# Design review: a helical minibinder for a putative acyl carrier protein

The target was a putative bacterial acyl carrier protein. Its binding site was a mostly helical, hydrophobic patch with acidic residues on either side.

Target sequence: MNTPLSKDDTRRQVLRILGEIAPEADTTSLRPDVSFRDQLDLDSMDFLNFVVALHKEFHIEIPEADYPKYMTLNGCLTQLSAARS

Starting binder, 78 residues: SEARRRHRRRLRRFYAAGRAFLERHPEEVEGQEEVAEVLRRPIEELDFWDVARVAIRLYLIVERVRRRLRRANGGPPQ

Predicted starting complex, target first:
Amino acid sequence: MNTPLSKDDTRRQVLRILGEIAPEADTTSLRPDVSFRDQLDLDSMDFLNFVVALHKEFHIEIPEADYPKYMTLNGCLTQLSAARS
Amino acid sequence: SEARRRHRRRLRRFYAAGRAFLERHPEEVEGQEEVAEVLRRPIEELDFWDVARVAIRLYLIVERVRRRLRRANGGPPQ
């Protein structure tokens, strides 16, 4: 059964991936419009792992021009909802 | 800071591995001159996004080469 993920399901998946990438980070108080770099002390190697995980989880290939759009939770939700067709 | 030092250490390891990989596969440098140039710069001069783009490109190149080599062998992996 191939049902599109709801916005809440997408948020949960993104937060789960972030927790796996940065297990010491507190994702429960994440501000959705603030950069992961600022809130989670996420470095560029962490971002590599995040992009790779998004490719696998959502079966997508993210264009390089769009990488900055994935640095906030709201950005991820916007981009991933556009890709869910 | 501690996070900054950890980041530089991880990045140096990744860049060293990337350079070694490209030396073994010089055909992959064709069309990837930006990657090769960024790998030559001092890490201290690179911003977050320069590093992120290069790191992800290297990952994808390595993955592509691995898939190509499996297909070229045509059989079970060694």

Everything said here about binding, from structures to outcomes, came from computational prediction rather than measurement.

Target Phe47, Leu48, Val51, Tyr67 and Met71 formed the middle of the site. Asp43, Ser44, Met45 and Asp46 lined one edge, where a loop entered a helix, and Glu64 lay at another. The binder laid helix 3 across the patch, while helix 1 met the Asp43 edge. Each mutant was made from, and compared with, the best design up to that point, called the template.

## Helix 3 and the hydrophobic patch

The first mutant, Ala3→Leu with Val51→Glu, came out level with the template in the prediction. Binder position 3, in helix 1, only grazed target Asp41 with either side chain. In helix 3, Val51 had rested against target Ser44, and the glutamate formed a hydrogen bond to that serine instead. Binder Leu11 also gained contact with target Met45. The new interactions may only have repaid the cost of partly shielding a charge from water, and neither mutation was kept.

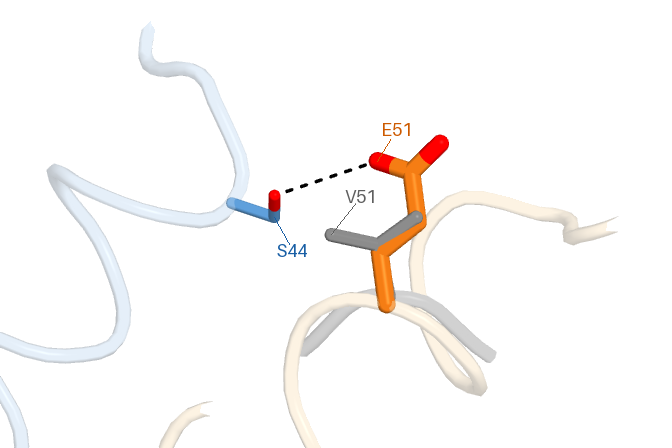
Val51→Glu beside target Ser44, with the old side chain in gray, the new one in orange and the target in blue. In every panel, a dashed line is a polar contact in that particular model; the text goes by what most predictions agree on, which may be fewer bonds.

Trp49→Met with Tyr59→Glu brought a large predicted loss. In the template, binder Trp49 covered target Phe47, Tyr67, Pro68 and Met71, while Tyr59, farther along helix 3, lay against target Leu48 and Val52. The mutant could not be placed reliably on the target. Replacing one broad ring with a flexible chain and the other with a charge probably removed useful hydrophobic packing, though the two effects could not be separated.

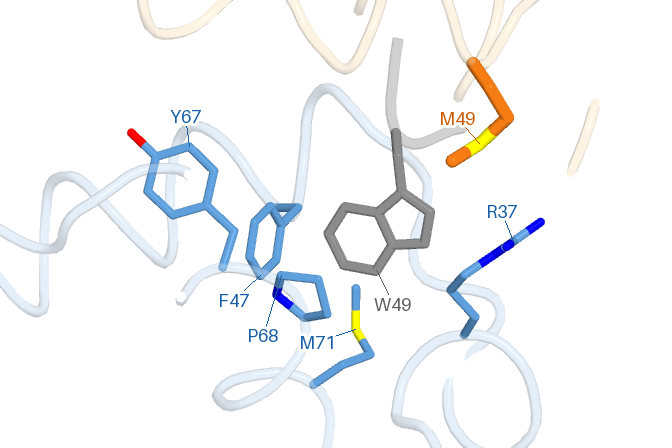
Trp49→Met, with the mutant laid onto the template's pose, among target Arg37, Phe47, Tyr67, Pro68 and Met71.

With Ala3→Gly and Ile56→Gln, predicted affinity decreased sharply. Binder Ile56 had sat in the middle of the patch against target Phe47, Leu48, Val51 and Tyr67, whereas Ala3 hardly reached the target. No dependable bound arrangement emerged. A polar amide among those nonpolar groups seemed the likelier cause, although glycine could also have loosened helix 1.

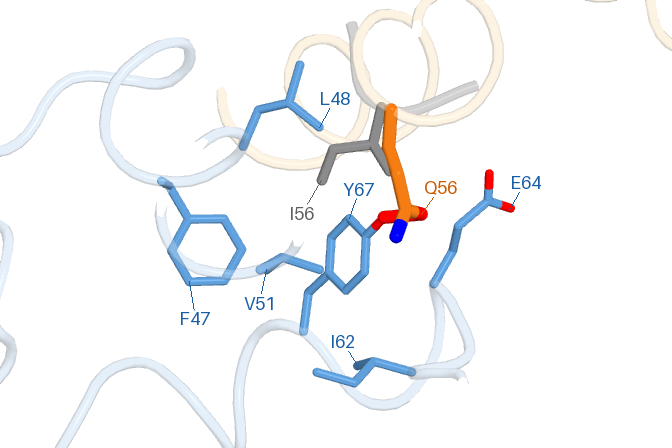
Ile56→Gln with target Phe47, Leu48, Val51, Ile62, Glu64 and Tyr67.

The mutant carrying Arg6→Tyr and Tyr59→Phe came out behind in the prediction. Binder position 6, in helix 1, made no lasting target contact before or after. Phe59 still met target Val52 but no longer Leu48, so removing the hydroxyl may have shifted the ring. Losing a positive charge near an acidic surface could also have contributed.

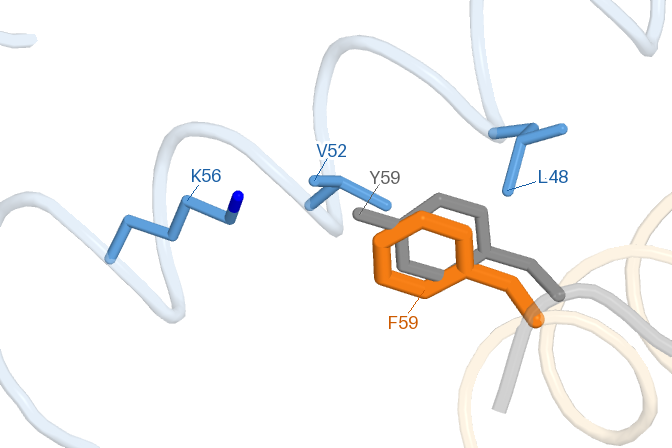
Tyr59→Phe near target Leu48, Val52 and Lys56.

Combining Phe48→Thr with Ala55→Met put the design far behind in the prediction. Binder Phe48 had nestled among target Arg37, Leu42, Asp43, Ser44, Phe47 and Met71, and Ala55 had sat against target Leu48. The mutant's position on the target was uncertain. Threonine was probably too small to fill the ring's place, and methionine may have crowded a spot that suited alanine.

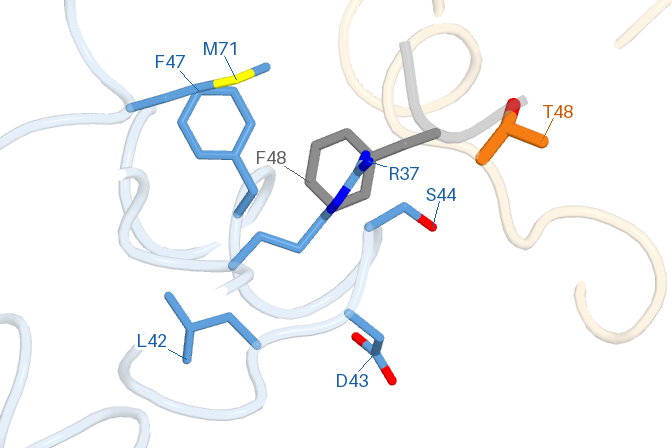
Phe48→Thr surrounded by target Arg37, Leu42, Asp43, Ser44, Phe47 and Met71.

## The interface rim and the scaffold behind it

Predicted affinity increased with His7→Tyr and Leu60→Trp. In helix 1, His7 had touched target Asp43 and Ser44, and the tyrosine lay against Asp43 and Met45. In helix 3, Leu60 had lacked a consistent partner, but the larger tryptophan reached target His55. The backbone of binder Phe48 also gained a hydrogen bond to target Ser44. Extending the covered surface plausibly helped, though this mutant alone could not show which mutation mattered. Both entered the template.

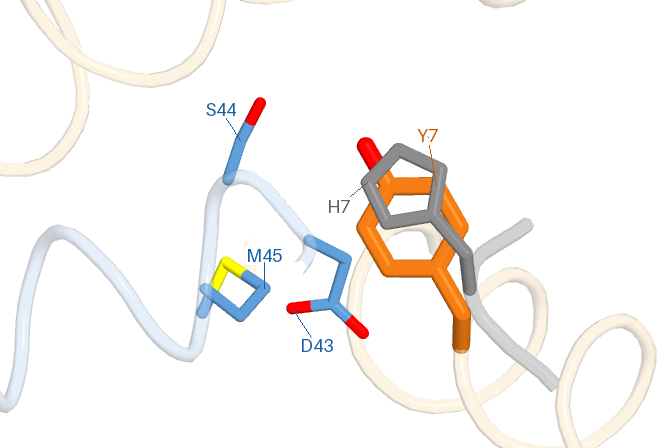
His7→Tyr beside target Asp43, Ser44 and Met45.

Glu33→Pro, on its own, gave a predicted gain and was carried forward. This binder position lay in helix 2, and neither residue held a contact with the target, so contacts did not explain the result. Proline may have restricted the local backbone usefully, or removing a negative charge may have suited the acidic site.

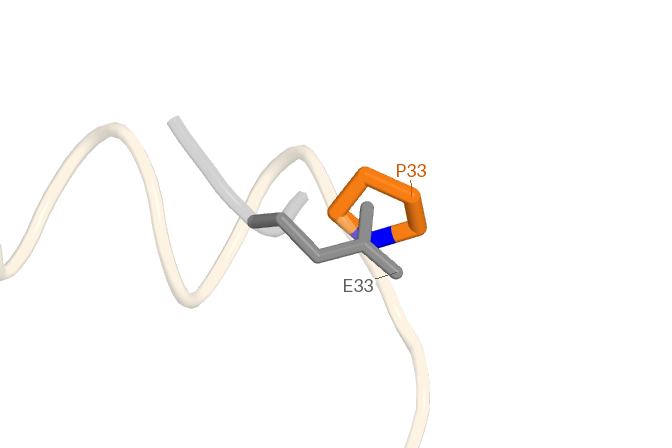
Glu33→Pro, with the old binder laid onto the new pose and no target residue close enough to draw.

## The center of the patch and its acidic flanks

Phe14→Val with Arg57→Gln caused a steep decrease in predicted affinity. Binder Phe14 had reached from helix 1 to target Met45 and Leu48, while Arg57 in helix 3 had lain along target Glu64 and formed a salt bridge with it. The prediction settled on no trustworthy complex. The shorter reach of valine, the missing charge of glutamine, or both could have been responsible.

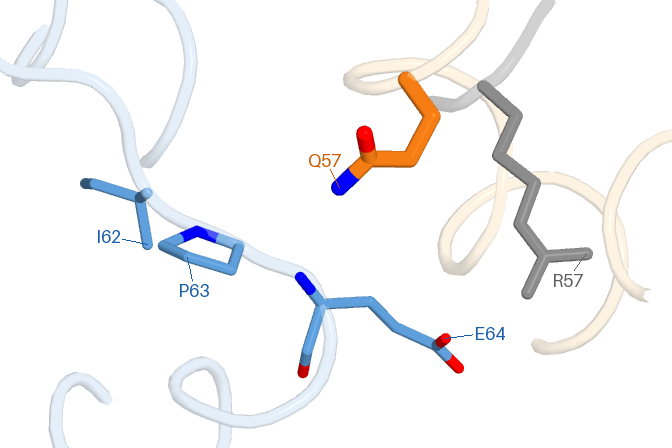
Arg57→Gln near target Ile62, Pro63 and Glu64.

The single mutation Ile56→Phe came out far behind in the prediction. The ring met the same target residues as isoleucine had (Phe47, Leu48, Val51 and Tyr67), but binder Tyr59 lost its contact with target Leu48. The extra bulk may have propped helix 3 away from the surface. Together with the glutamine mutant, this suggested that position 56 needed the proper shape as well as a nonpolar side chain.

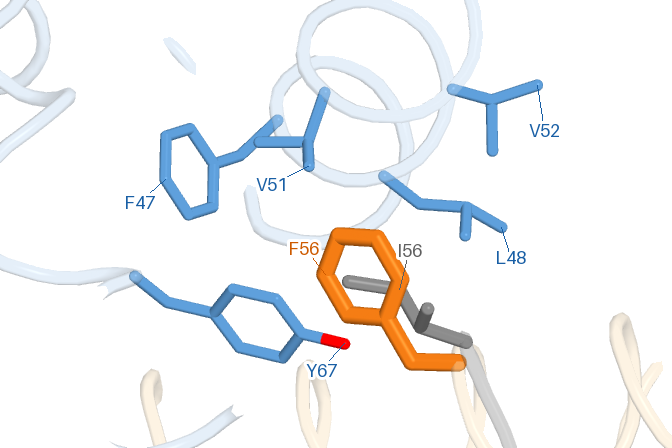
Ile56→Phe against target Phe47, Leu48, Val51, Val52 and Tyr67.

Arg10→Lys and Leu11→Phe, neighbors in helix 1, left predicted affinity essentially unchanged. Lysine preserved the arginine's salt bridges to target Asp43 and Asp46 and its packing against Met45, suggesting that either positive side chain could serve. Binder Leu11 had rested on target Met45, which the phenylalanine only brushed, and binder Arg6 gained a salt bridge to target Glu24. The template stayed as it was.

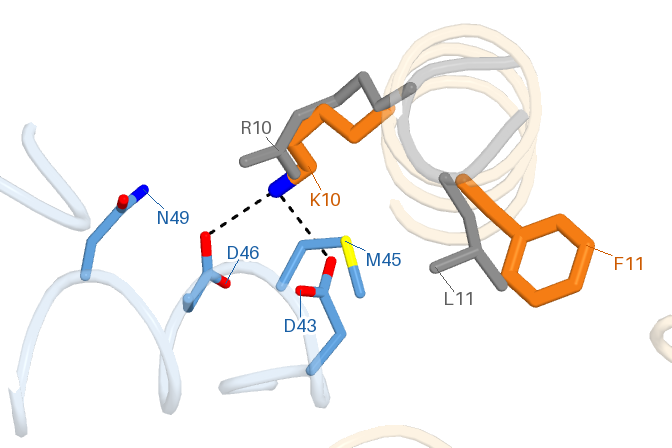
Arg10→Lys and Leu11→Phe with target Asp43, Met45, Asp46 and Asn49.

## The Val52 side of the target and the binder's outer surface

Tyr15→Lys together with Tyr59→His came out ahead in the prediction. Binder position 15, in helix 1, had no regular target partner in either form. His59 retained the tyrosine's contacts with target Leu48 and Val52, and neighboring Trp60 now reached Val52 as well. The smaller ring, which like tyrosine and unlike phenylalanine carried a polar group, may have made room for the tryptophan. The added positive charge could equally have helped, and both mutations joined the template.

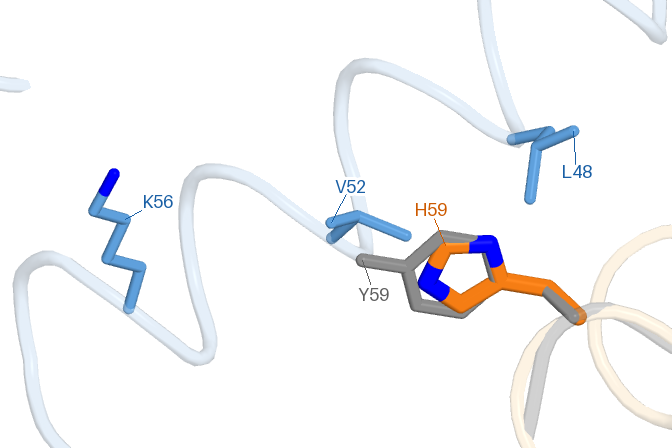
Tyr59→His near target Leu48, Val52 and Lys56.

The binder mutation Arg24→Glu produced neither a predicted gain nor a loss and was not kept. Both side chains at this helix 1 position stayed clear of lasting target contact. Tolerance of a full charge reversal argued against net charge alone as the explanation for the earlier gains.

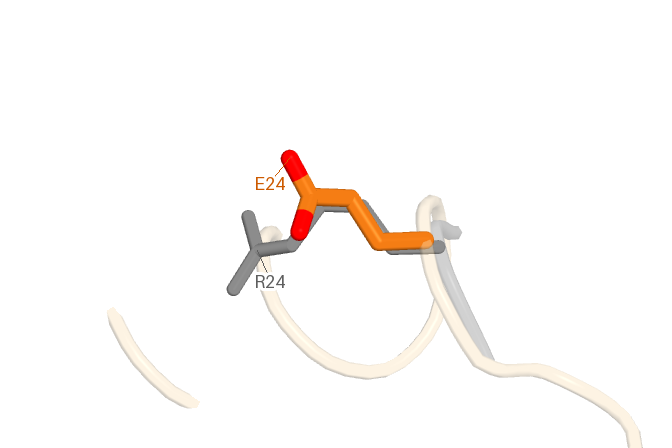
Binder Arg24→Glu, with no target residue near enough to be shown.

## Around target Ser44 and Met45

A large predicted loss followed Ala55→Tyr. The binder's alanine had fitted against target Leu48, whereas the tyrosine lay on Met45. The hydrogen bond from the backbone of binder Phe48 to target Ser44 disappeared, and binder Tyr7 bonded to the serine instead. The ring probably lacked room and displaced helix 3, a reading consistent with the earlier mutant containing Met55.

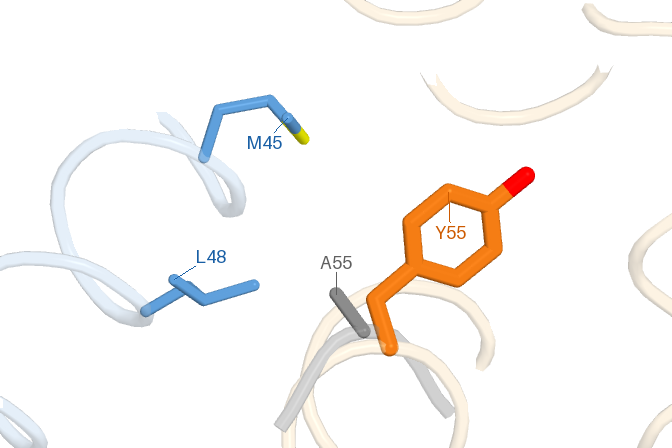
Ala55→Tyr beside target Met45 and Leu48.

Predicted affinity fell markedly with Val51→Lys. Valine had packed against target Ser44, but lysine scarcely reached it. Again the serine lost its hydrogen bond to the backbone of binder Phe48 and gained one to Tyr7. Glutamate had been tolerated here in an earlier paired mutant, so the difficulty was probably specific to lysine, whose long, positive side chain replaced neither valine's packing nor glutamate's hydrogen bond.

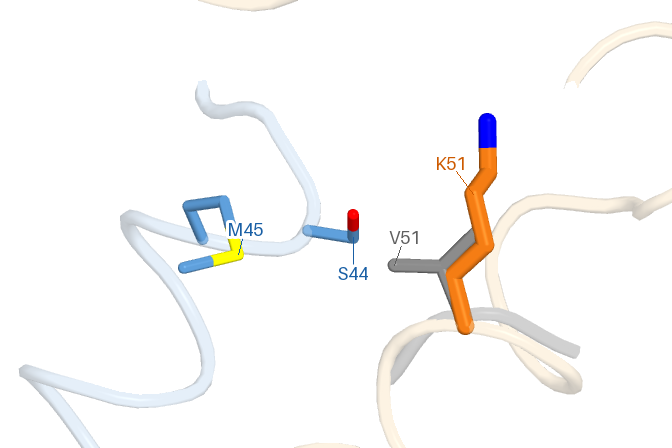
Val51→Lys next to target Ser44 and Met45.

The pair Tyr7→Phe and Phe48→Asn finished far behind the template in the prediction. Binder Phe7 kept the contacts with target Asp43 and Met45. Asn48 touched target Asp43 and hydrogen-bonded to both the side chain and backbone of Ser44, but gave up Arg37, Leu42, Phe47 and Met71. Binder Trp49 left target Tyr67 and Pro68 and picked up Arg37, binder Ala52 met target Ser44, and binder Ala55 lost target Leu48. These shifts pointed to position 48 as the likelier cause, with added hydrogen bonds apparently unable to replace an enclosed aromatic ring.

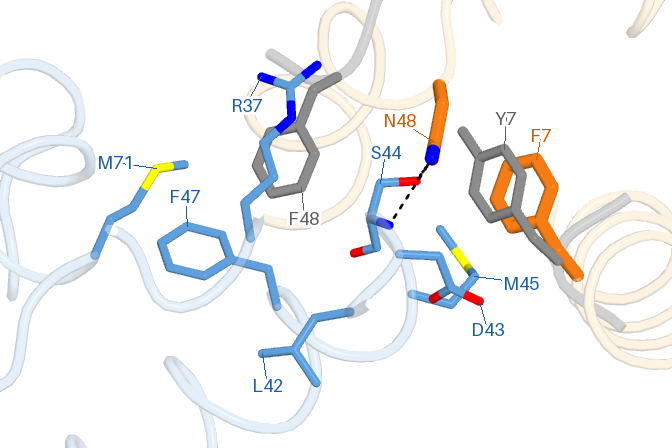
Phe48→Asn and Tyr7→Phe with target Arg37, Leu42, Asp43, Ser44, Met45, Phe47 and Met71.

Leu11→Lys made no appreciable difference to predicted affinity and was not carried forward. In this template the leucine only skimmed target Met45, and lysine held no contact, so there was probably little to lose. Binder Tyr7 traded target Met45 for packing and a hydrogen bond with Ser44, and binder Ala55 lost contact with target Leu48, without evident net cost.

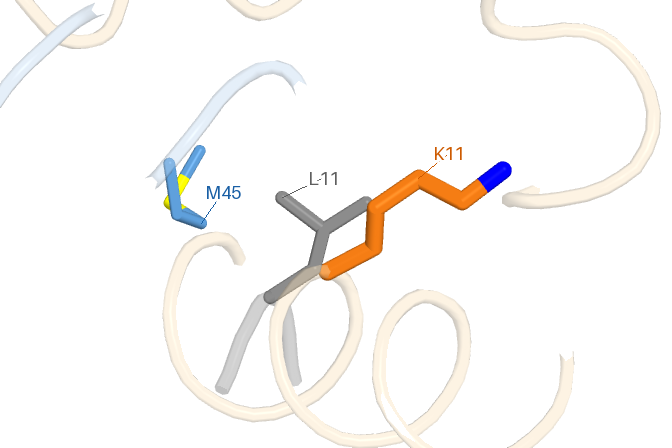
Leu11→Lys near target Met45.

Tyr7→His, which restored the starting residue, came out about even in the prediction, and the template kept its tyrosine. Histidine gave up target Met45 but stayed against Asp43 and hydrogen-bonded to it, while binder Arg53 gained contact with target Tyr67. This suggested that Trp60 had supplied most of the earlier paired gain, although the template had changed in the meantime.

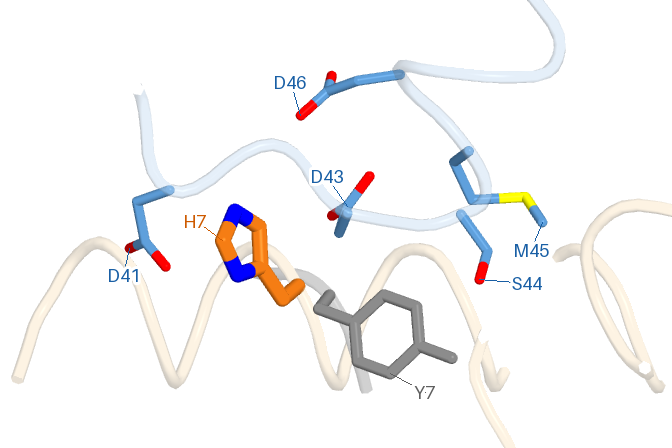
Tyr7→His among target Asp41, Asp43, Ser44, Met45 and Asp46.

## The whole interface

The best design carried His7→Tyr, Tyr15→Lys, Glu33→Pro, Tyr59→His and Leu60→Trp. It came out far ahead of the starting binder in the prediction, and its interface was modelled with confidence.

Final sequence: SEARRRYRRRLRRFKAAGRAFLERHPEEVEGQPEVAEVLRRPIEELDFWDVARVAIRLHWIVERVRRRLRRANGGPPQ

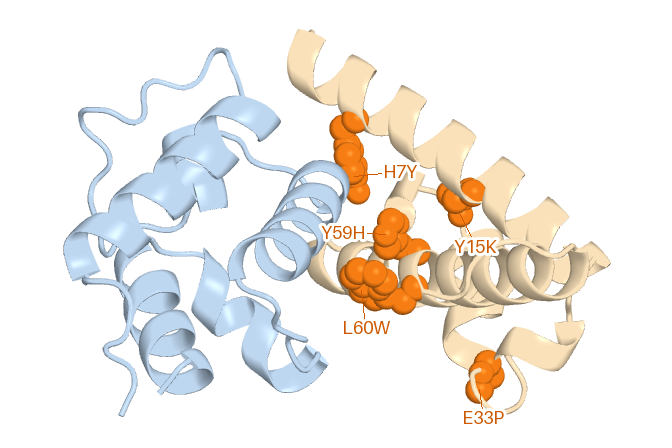
The final complex, with the target in pale blue, the binder in pale orange and the side chains that differ from the start as orange spheres.

The predictions favored a closely fitted hydrophobic face on binder helix 3: aromatic rings at 48 and 49 against target Phe47 and Met71, isoleucine at 56 in the middle of the patch, a small alanine at 55 and a compact valine at 51. Toward target Val52 and His55, they favored binder His59 beside Trp60. Around this core, the best design kept Phe14 on target Met45, a positive residue at 10 facing target Asp43 and Asp46, and Arg57 facing target Glu64. Away from the interface, proline was favored at binder position 33. Support for positions 10, 14, 15, 48, 49, 57, 59 and 60 came from paired mutations, so their individual contributions remained less certain.

Binder position 7 accepted tyrosine or histidine, and positions 11 and 24 tolerated changes in charge. The predictions disfavored extra bulk at 55 or 56, lysine at 51, and mutants that put smaller or polar residues in place of the central hydrophobic side chains, even when new hydrogen bonds formed.